Minibinder edits against a Sporocytophaga outer membrane protein

The target is a Sporocytophaga protein with an outer membrane beta-barrel domain. Its site is a largely hydrophobic surface of strands and neighboring loops, edged by polar and charged side chains.

Target sequence: MGLKFAPGFSFNRVSADDKAAVDFKGNGLGIRFIAGPEVYFLIGDNAAFVTGVWFSSRRVGIKYVGAGTSAKETYNLQYISLPAYLKLYTNEIATDMKVYFNVGGSFDVKIKDNVIKTDLTDSYIRKWRPIDATILLGTGIQLQMGESTFLLAGVSYNRGLINAASKRRFDVPDKSGNTIDPKLKINTDLISLDLGLRF

The starting binder has 83 residues and three helices: DMISTGKKIAKQIKKVMKADDDDDDEEKIEKLWRELLRLIIELLQEMLKFAEEQKNAGHVPEEYAMAIISIKSLIKIIEEALQ

A model of the two together, with the target as the first chain:
């Protein structure tokens, strides 16, 4: 088994319909983290399949620009993450030390969402999707600390693939003044420092 | 067993995603989502049993003690989401 603690910077990508008179942008970043247990299935000496159940916290920031004004919002999203990835090892680079590369993904099940801050009367995103999926990429070192205990340290990128926003409160004007669906898409990202134990 | 529970979770994820994509009523989506969380608790309980067995057998007991705390914390977090 293993344990993971991965603090990092959470940010997000935003896109919307070009016809909309309101410009939608990602806004800022925040410190969030992934933490929880993992299970290793060893595949020979140079690979492992890794799965687990993690707590995964994310921050979404959005800026709305139109009519010479702007407004900002920030949200928390909390997930239970179900990762599945390959950890590929090099040969030893020093005594008891290997480099690893992680490649895979996760399914993230939302357990909580809340507004941190909004410049609007009511927050613009009314509902967040219950499920996200991510690509997980990482690299680091694994140091053998005992007969069965390994320390891991590295960096990773968790890239959200599903539009996290489900429903908004209002449609927005297009450039002709007609009311349209802005087709808002918001995808989360986390770049983290990964600390771990394998045992 | 954990493999059986994992298969149930995968099926339940598909059901939640389909209901959300089809824009079904919110009560149906919430019911499917709650069942998904209960299956995740079931998986965590199976992981907890395994970790307790390893600790009690003396296999890296301090590391497994930390894992037990982590698993129990996740169960509590999910239970709070379910109320």
């Amino acid at each position: 088994m293993g344990l993971k603690f991965a603090p990092g910077f959470s940010f997000n990508r935003v896109s919307a319909d070009d016809k909309a008179a309101v410009d939608f942008k990602g806004n800022g970043l925040g410190i969030r983290f992934i933490a929880g247990p993992e299970v290793y299935f060893l595949i020979g000496d140079n690979a492992a399949f890794v799965t687990g159940v993690w707590f995964s916290s994310r921050r979404v920031g959005i800026k709305y620009v139109g009519a010479g004004t702007s407004a900002k919002e920030t949200y928390n999203l909390q997930y239970i993450s179900l990762p599945a990835y390959l950890k590929l090892y090099t040969n030893e680079i020093a005594t008891d030390m290997k480099v690893y590369f992680n490649v895979g993904g996760s399914f993230d099940v939302k357990i909580k969402d809340n507004v941190i801050k909004t410049d609007l009367t009511d927050s613009y995103i009314r509902k967040w999707r219950p499920i996200d999926a991510t690509i997980l990429l990482g690299t680091g070192i694994q140091l053998q600390m005992g007969e069965s205990t390994f320390l891991l340290a590295g960096v990773s990128y968790n890239r959200g693939l599903i539009n996290a926003a489900s429903k908004r409160r209002f449609d927005v004007p297009d450039k002709s003044g007609n009311t349209i669906d802005p087709k808002l898409k918001i995808n989360t990202d986390l770049i983290s420092l990964d600390l771990g134990l394998r045992f | 067993d954990m493999i059986s529970t994992g298969k149930k979770i995968a099926k339940q994820i598909k059901k939640v995603m389909k209901a959300d994509d089809d824009d079904d009523d919110e009560e149906k989506i919430e019911k499917l989502w709650r069942e998904l969380l209960r299956l995740i608790i079931e998986l965590l309980q199976e992981m907890l049993k395994f970790a307790e067995e390893q600790k009690n057998a003396g296999h890296v007991p301090e590391e497994y003690a930390m894992a037990i705390i982590s698993i129990k914390s996740l169960i509590k977090i999910i239970e709070e989401a379910l109320q």

All structures and binding effects here come from computation, and none has been measured. Each mutant is made from, and compared with, the best design so far, called the template. Edits are always in the binder.

1. Q: Can I order isoleucine in place of Val16, with tyrosine in place of Glu26, without worrying about losing binding? A: No, predicted binding drops sharply. In helix 1, Val16 rests on target Pro130 and Ile131, whereas isoleucine keeps only Ile131. In helix 2, Glu26 grazes target Arg126 and Lys127, while tyrosine lies against Lys167. The binder's Met17 and Asp20 lose packing, and its Asp23 loses a salt bridge to target Lys167. Either edit could be responsible.

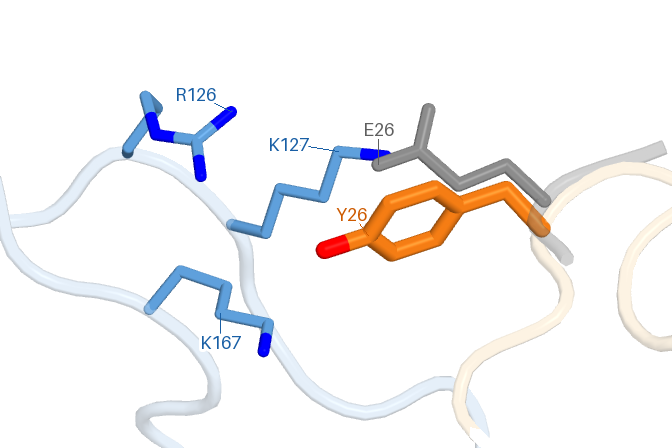
Tyrosine in place of binder Glu26 near target Arg126, Lys127 and Lys167, with the old side chain gray, the new one orange and target residues blue. Dashes in these pictures mark polar contacts in a single prediction; the description keeps to bonds found in a majority of the models.

2. Q: Is the mutant with alanine in place of Val16 likely to gain or lose affinity? A: It is predicted to lose a great deal. Alanine's methyl group seems too short to hold target Pro130 and Ile131. Binder Trp33 picks up Pro130, but binder Asp20 leaves it and the Asp23 salt bridge breaks again. Valine probably helps seat this end of helix 1.

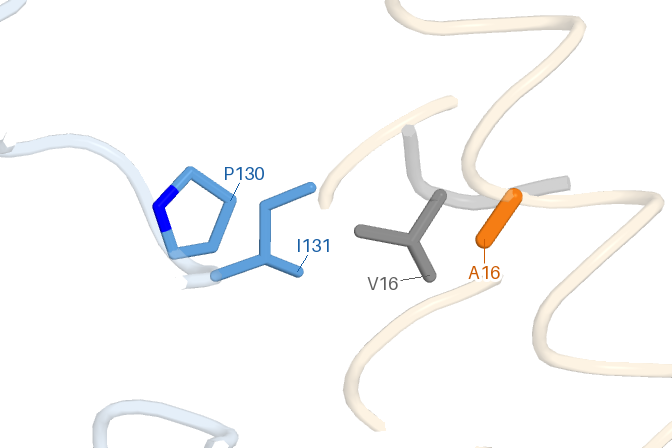
Alanine in place of binder Val16, with target Pro130 and Ile131.

3. Q: Up, down, or flat: binding after isoleucine in place of Ala51? A: Far down, in the prediction. Ala51, in helix 2, only brushes target Met1, and the mutant yields no reliable bound arrangement. A bulky, branched side chain may not fit here, though there are no contacts to confirm that.

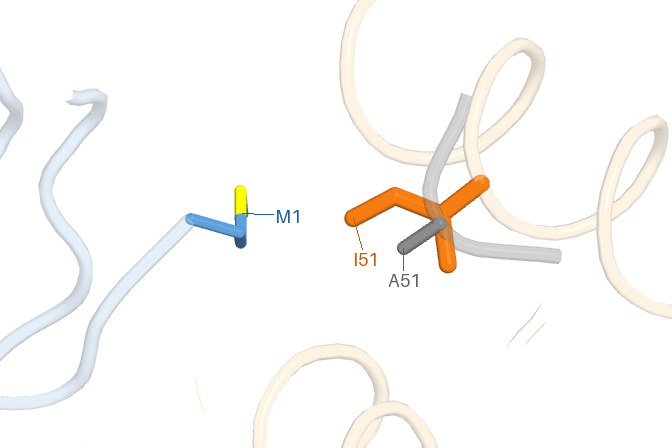
Isoleucine in place of binder Ala51, with target Met1.

4. Q: Can I order phenylalanine in place of Tyr64, with methionine in place of Ala67, and keep binding? A: No, a large drop is expected. In helix 3, Tyr64 lies against target Met1 and Phe199, and phenylalanine retains only Phe199. Ala67 skims target Leu3 and Phe199, while methionine reaches Met1, Gly2, Pro37 and Phe199. That wider reach does not rescue the pair, whose separate effects are unresolved here.

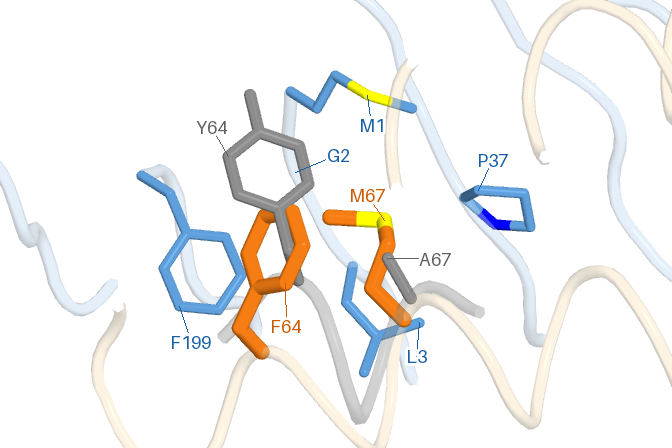
Methionine in place of binder Ala67 and phenylalanine in place of Tyr64, with target Met1, Gly2, Leu3, Pro37 and Phe199.

5. Q: Should the mutant with methionine in place of Leu36 and isoleucine in place of Ala51 gain or lose affinity? A: It is predicted to lose heavily. The template's Leu36, in helix 2, sits against target Val109, but this mutant cannot be placed with confidence. The Ala51 edit does the same alone, so little can be concluded about methionine.

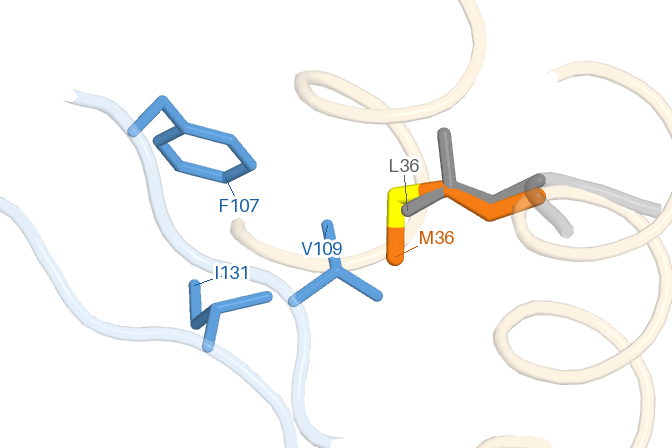
Methionine in place of binder Leu36, with target Phe107, Val109 and Ile131.

6. Q: Up, down, or flat: binding after isoleucine in place of Met17 and phenylalanine in place of Glu63? A: Down, as modelled. Residue 17, in helix 1, trades target Ile131 for Phe107. Glu63, in helix 3, hydrogen-bonds to target Thr149 and rests on Phe199. Phenylalanine covers both, plus target Met145, but cannot form that bond. Binder Val16 and Asp20 also leave target Pro130, and the Asp23 salt bridge goes. Losses at either end could outweigh the new packing.

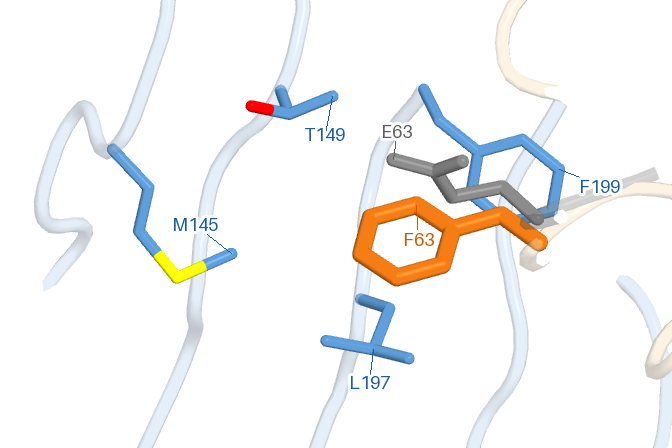
Phenylalanine in place of binder Glu63, with target Met145, Thr149, Leu197 and Phe199.

7. Q: Can I order just phenylalanine in place of Tyr64 without risking binding? A: No, computed binding falls steeply. The ring still meets target Met1 and Phe199, but binder Pro61 replaces Val60 against Phe199, and binder Glu63 loses its hydrogen bond to target Thr149. The tyrosine hydroxyl may help position this corner. Its removal could also account for mutant 4.

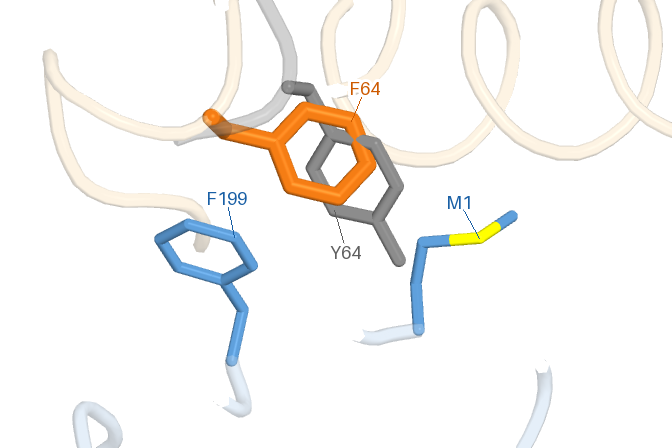
Phenylalanine in place of binder Tyr64, with target Met1 and Phe199.

8. Q: Is the mutant with glutamine in place of Ile69 likely to gain or lose affinity? A: It is predicted to gain, and becomes the template. Neither side chain at this helix 3 position touches the target steadily, so contacts do not explain the result. A polar, helix-friendly residue may simply suit a spot outside the interface.

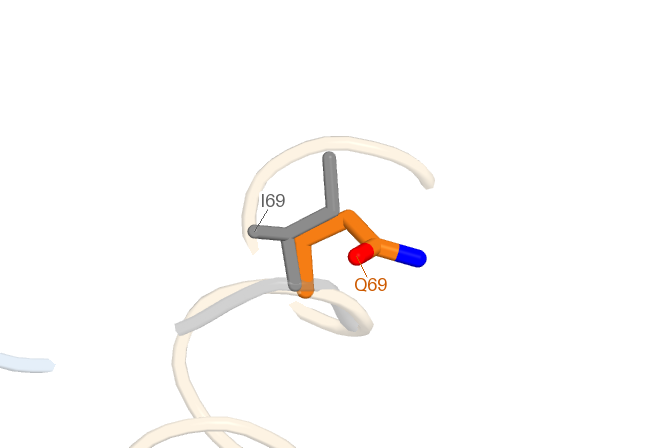
Glutamine in place of binder Ile69, with no target residue near enough to draw.

9. Q: Up, down, or flat: binding after valine in place of Ala81? A: Down, by prediction. Ala81, near the end of helix 3, nestles against target Ile111. Valine is larger yet hardly reaches it, and binder Leu37 loses Ile111 too, although binder Phe50 gains target Met1. The branched side chain may disturb a close fit.

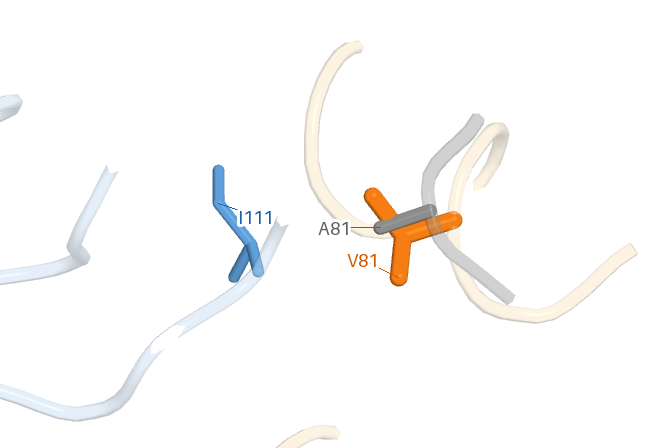
Valine in place of binder Ala81, with target Ile111.

10. Q: Can I order tryptophan in place of Leu37 without worrying about binding? A: No, a severe loss is predicted. Leu37, in helix 2, leans on target Ile111, while the mutant has no dependable modelled position on the target. The large, rigid indole is plausibly too much for a space that suits leucine.

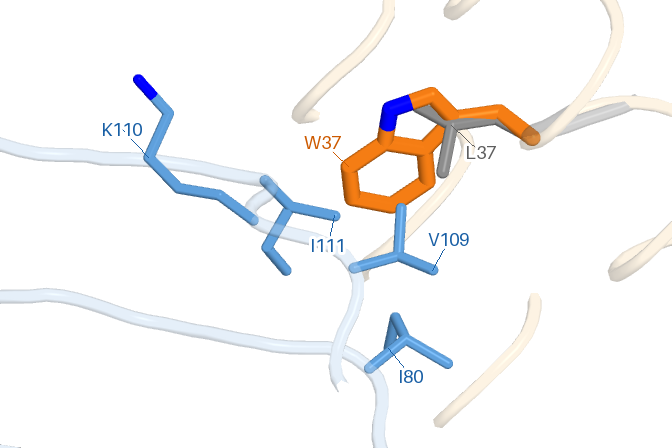
Tryptophan in place of binder Leu37, overlaid on the template's pose, with target Ile80, Val109, Lys110 and Ile111.

11. Q: Should the mutant with phenylalanine in place of Leu36 and threonine in place of Ile77 gain or lose affinity? A: It is expected to lose substantially. In the template, Leu36 meets target Val109, and Ile77 in helix 3 lightly touches target Phe55 and Ile111. No trustworthy complex emerges for the mutant. Crowding by the ring or added polarity beside hydrophobic residues could each contribute.

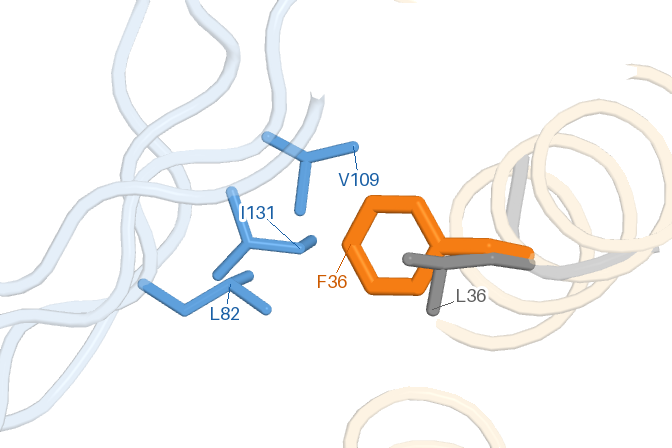
Phenylalanine in place of binder Leu36, overlaid on the template's pose, with target Leu82, Val109 and Ile131.

12. Q: Up, down, or flat: binding after histidine in place of Trp33 and proline in place of Glu62? A: Up, as computed, and both edits enter the template. In helix 2, histidine keeps tryptophan's hydrogen bond to the backbone of target Lys110 and adds packing on Lys110 and Pro130. Residue 62 has no lasting target contact either way, though proline may steady the start of helix 3. Binder Leu37 gains target Val109, while binder Val60 leaves target Phe199 and binder Glu26 loses a salt bridge to target Lys167. Neither edit can claim the improvement alone.

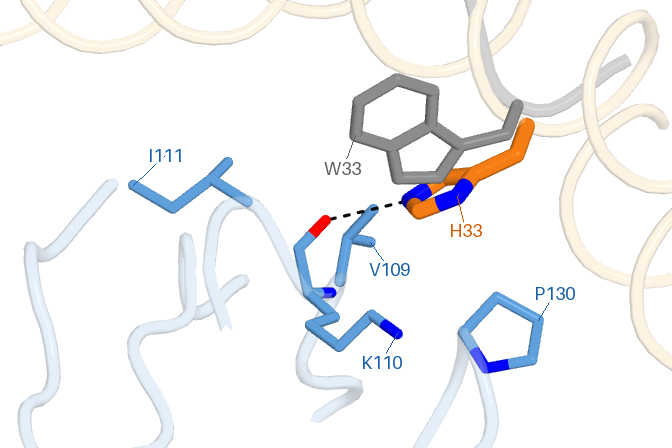
Histidine in place of binder Trp33, with target Val109, Lys110, Ile111 and Pro130.

13. Q: Can I order asparagine in place of Val60 and keep binding? A: Yes, predicted binding improves, and this mutant becomes the template. Val60, in the loop before helix 3, no longer holds the target steadily. Asparagine hydrogen-bonds to target Ser148 and Thr149 and rests on Phe199. Its amide likely suits this polar rim, where valine's side chain offers no hydrogen bonds.

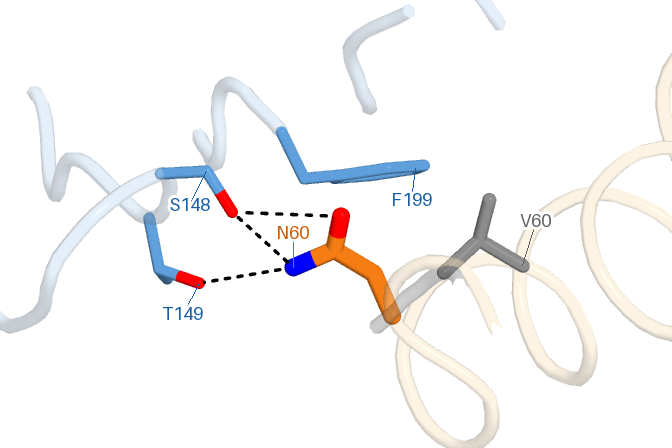
Asparagine in place of binder Val60, with target Ser148, Thr149 and Phe199.

14. Q: Is the mutant with glutamine in place of His33 likely to gain or lose affinity? A: It is predicted to lose markedly. Glutamine hydrogen-bonds to the target backbone at both Lys110 and Pro130 and still lies against Pro130. However, histidine's packing on Lys110 disappears, and binder Met47 leaves target Val53. Tryptophan, histidine and glutamine all bond to Lys110, so the fit of a ring may matter more than an extra bond.

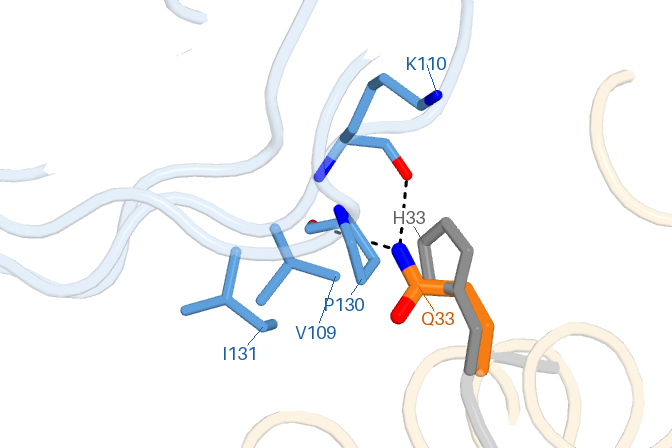
Glutamine in place of binder His33, with target Val109, Lys110, Pro130 and Ile131.

15. Q: Up, down, or flat: binding after histidine in place of Ile9? A: Down, in the model. Ile9 just brushes target Leu82, and histidine makes no steady contact. Further along helix 1, Ile13 leaves target Phe107, and Val16 leaves target Pro130 and Ile131, despite some new packing by helix 2. Isoleucine may support the placement of its whole helix.

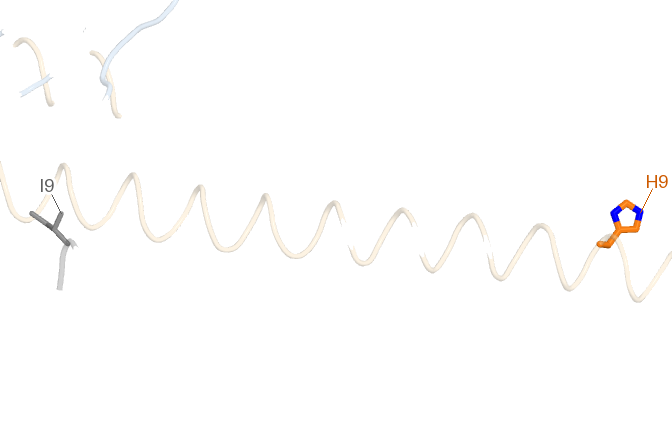
Histidine in place of binder Ile9, with the old binder overlaid on the new pose and no target residue near enough to draw.

16. Q: Can I order asparagine in place of Ser73 without worrying about losing binding? A: Yes, predicted binding holds about steady. Both are small polar residues, and neither engages the target consistently from this helix 3 position. With no clear gain, the template keeps serine.

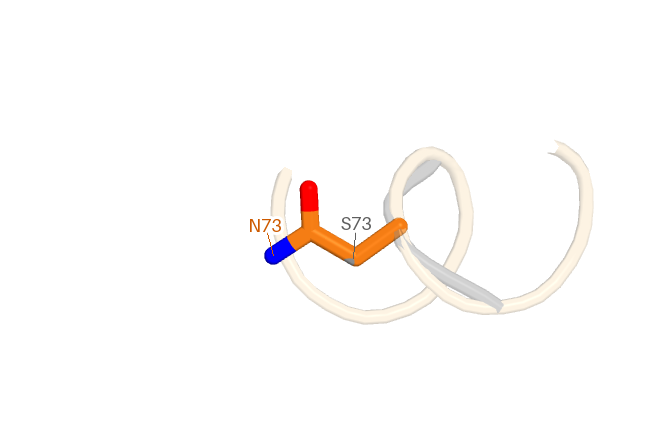
Asparagine in place of binder Ser73, with no target residue near enough to draw.

The best design overall is mutant 13, which carries His33, Asn60, Pro62 and Gln69. It is predicted to bind far better than the start, with a confidently modelled interface.

Final sequence: DMISTGKKIAKQIKKVMKADDDDDDEEKIEKLHRELLRLIIELLQEMLKFAEEQKNAGHNPPEYAMAIQSIKSLIKIIEEALQ

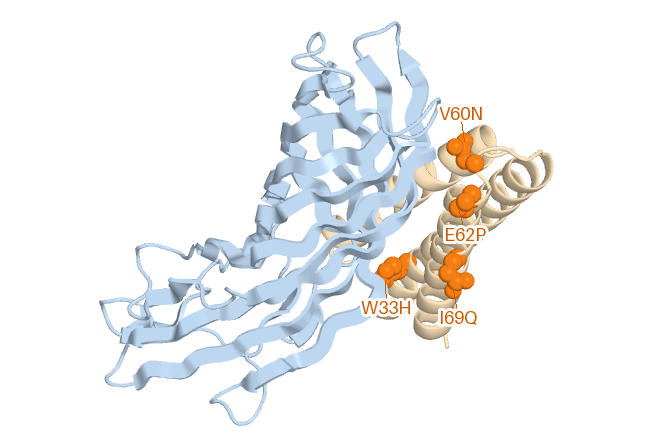
The final complex, with the target pale blue, the binder pale orange and side chains that differ from the start as orange spheres.

For this target, the predictions favor a closely fitted hydrophobic center. Binder Ile13, Val16 and Met17 cover target Phe107, Pro130 and Ile131. Binder Leu36, Leu37, Ile40 and Ala81 meet the patch around target Val109 and Ile111, while binder Leu44, Met47, Ile71 and Leu74 cover the one around target Pro37 and Val53. Several of these positions are never edited, so only their contacts argue for them.

At the edges, the predictions favor specific polar partners. The binder's His33 pairs a compact ring with a bond to the backbone of target Lys110. Its Asn60 and Glu63 bond to the target's Ser148 and Thr149 loop, and its Tyr64, hydroxyl intact, sits on target Met1 and Phe199. Acidic binder residues 20, 23 and 26 pair with target Arg129, Lys167 and Arg126, respectively. Away from the interface, glutamine is preferred to isoleucine at binder position 69.

The predictions argue against extra bulk at binder positions 37, 51 and 81, shrinking Val16, putting histidine at 9 or glutamine at 33, and removing the Tyr64 hydroxyl. They also caution against judging an edit only by the contacts it adds, since others can be lost elsewhere.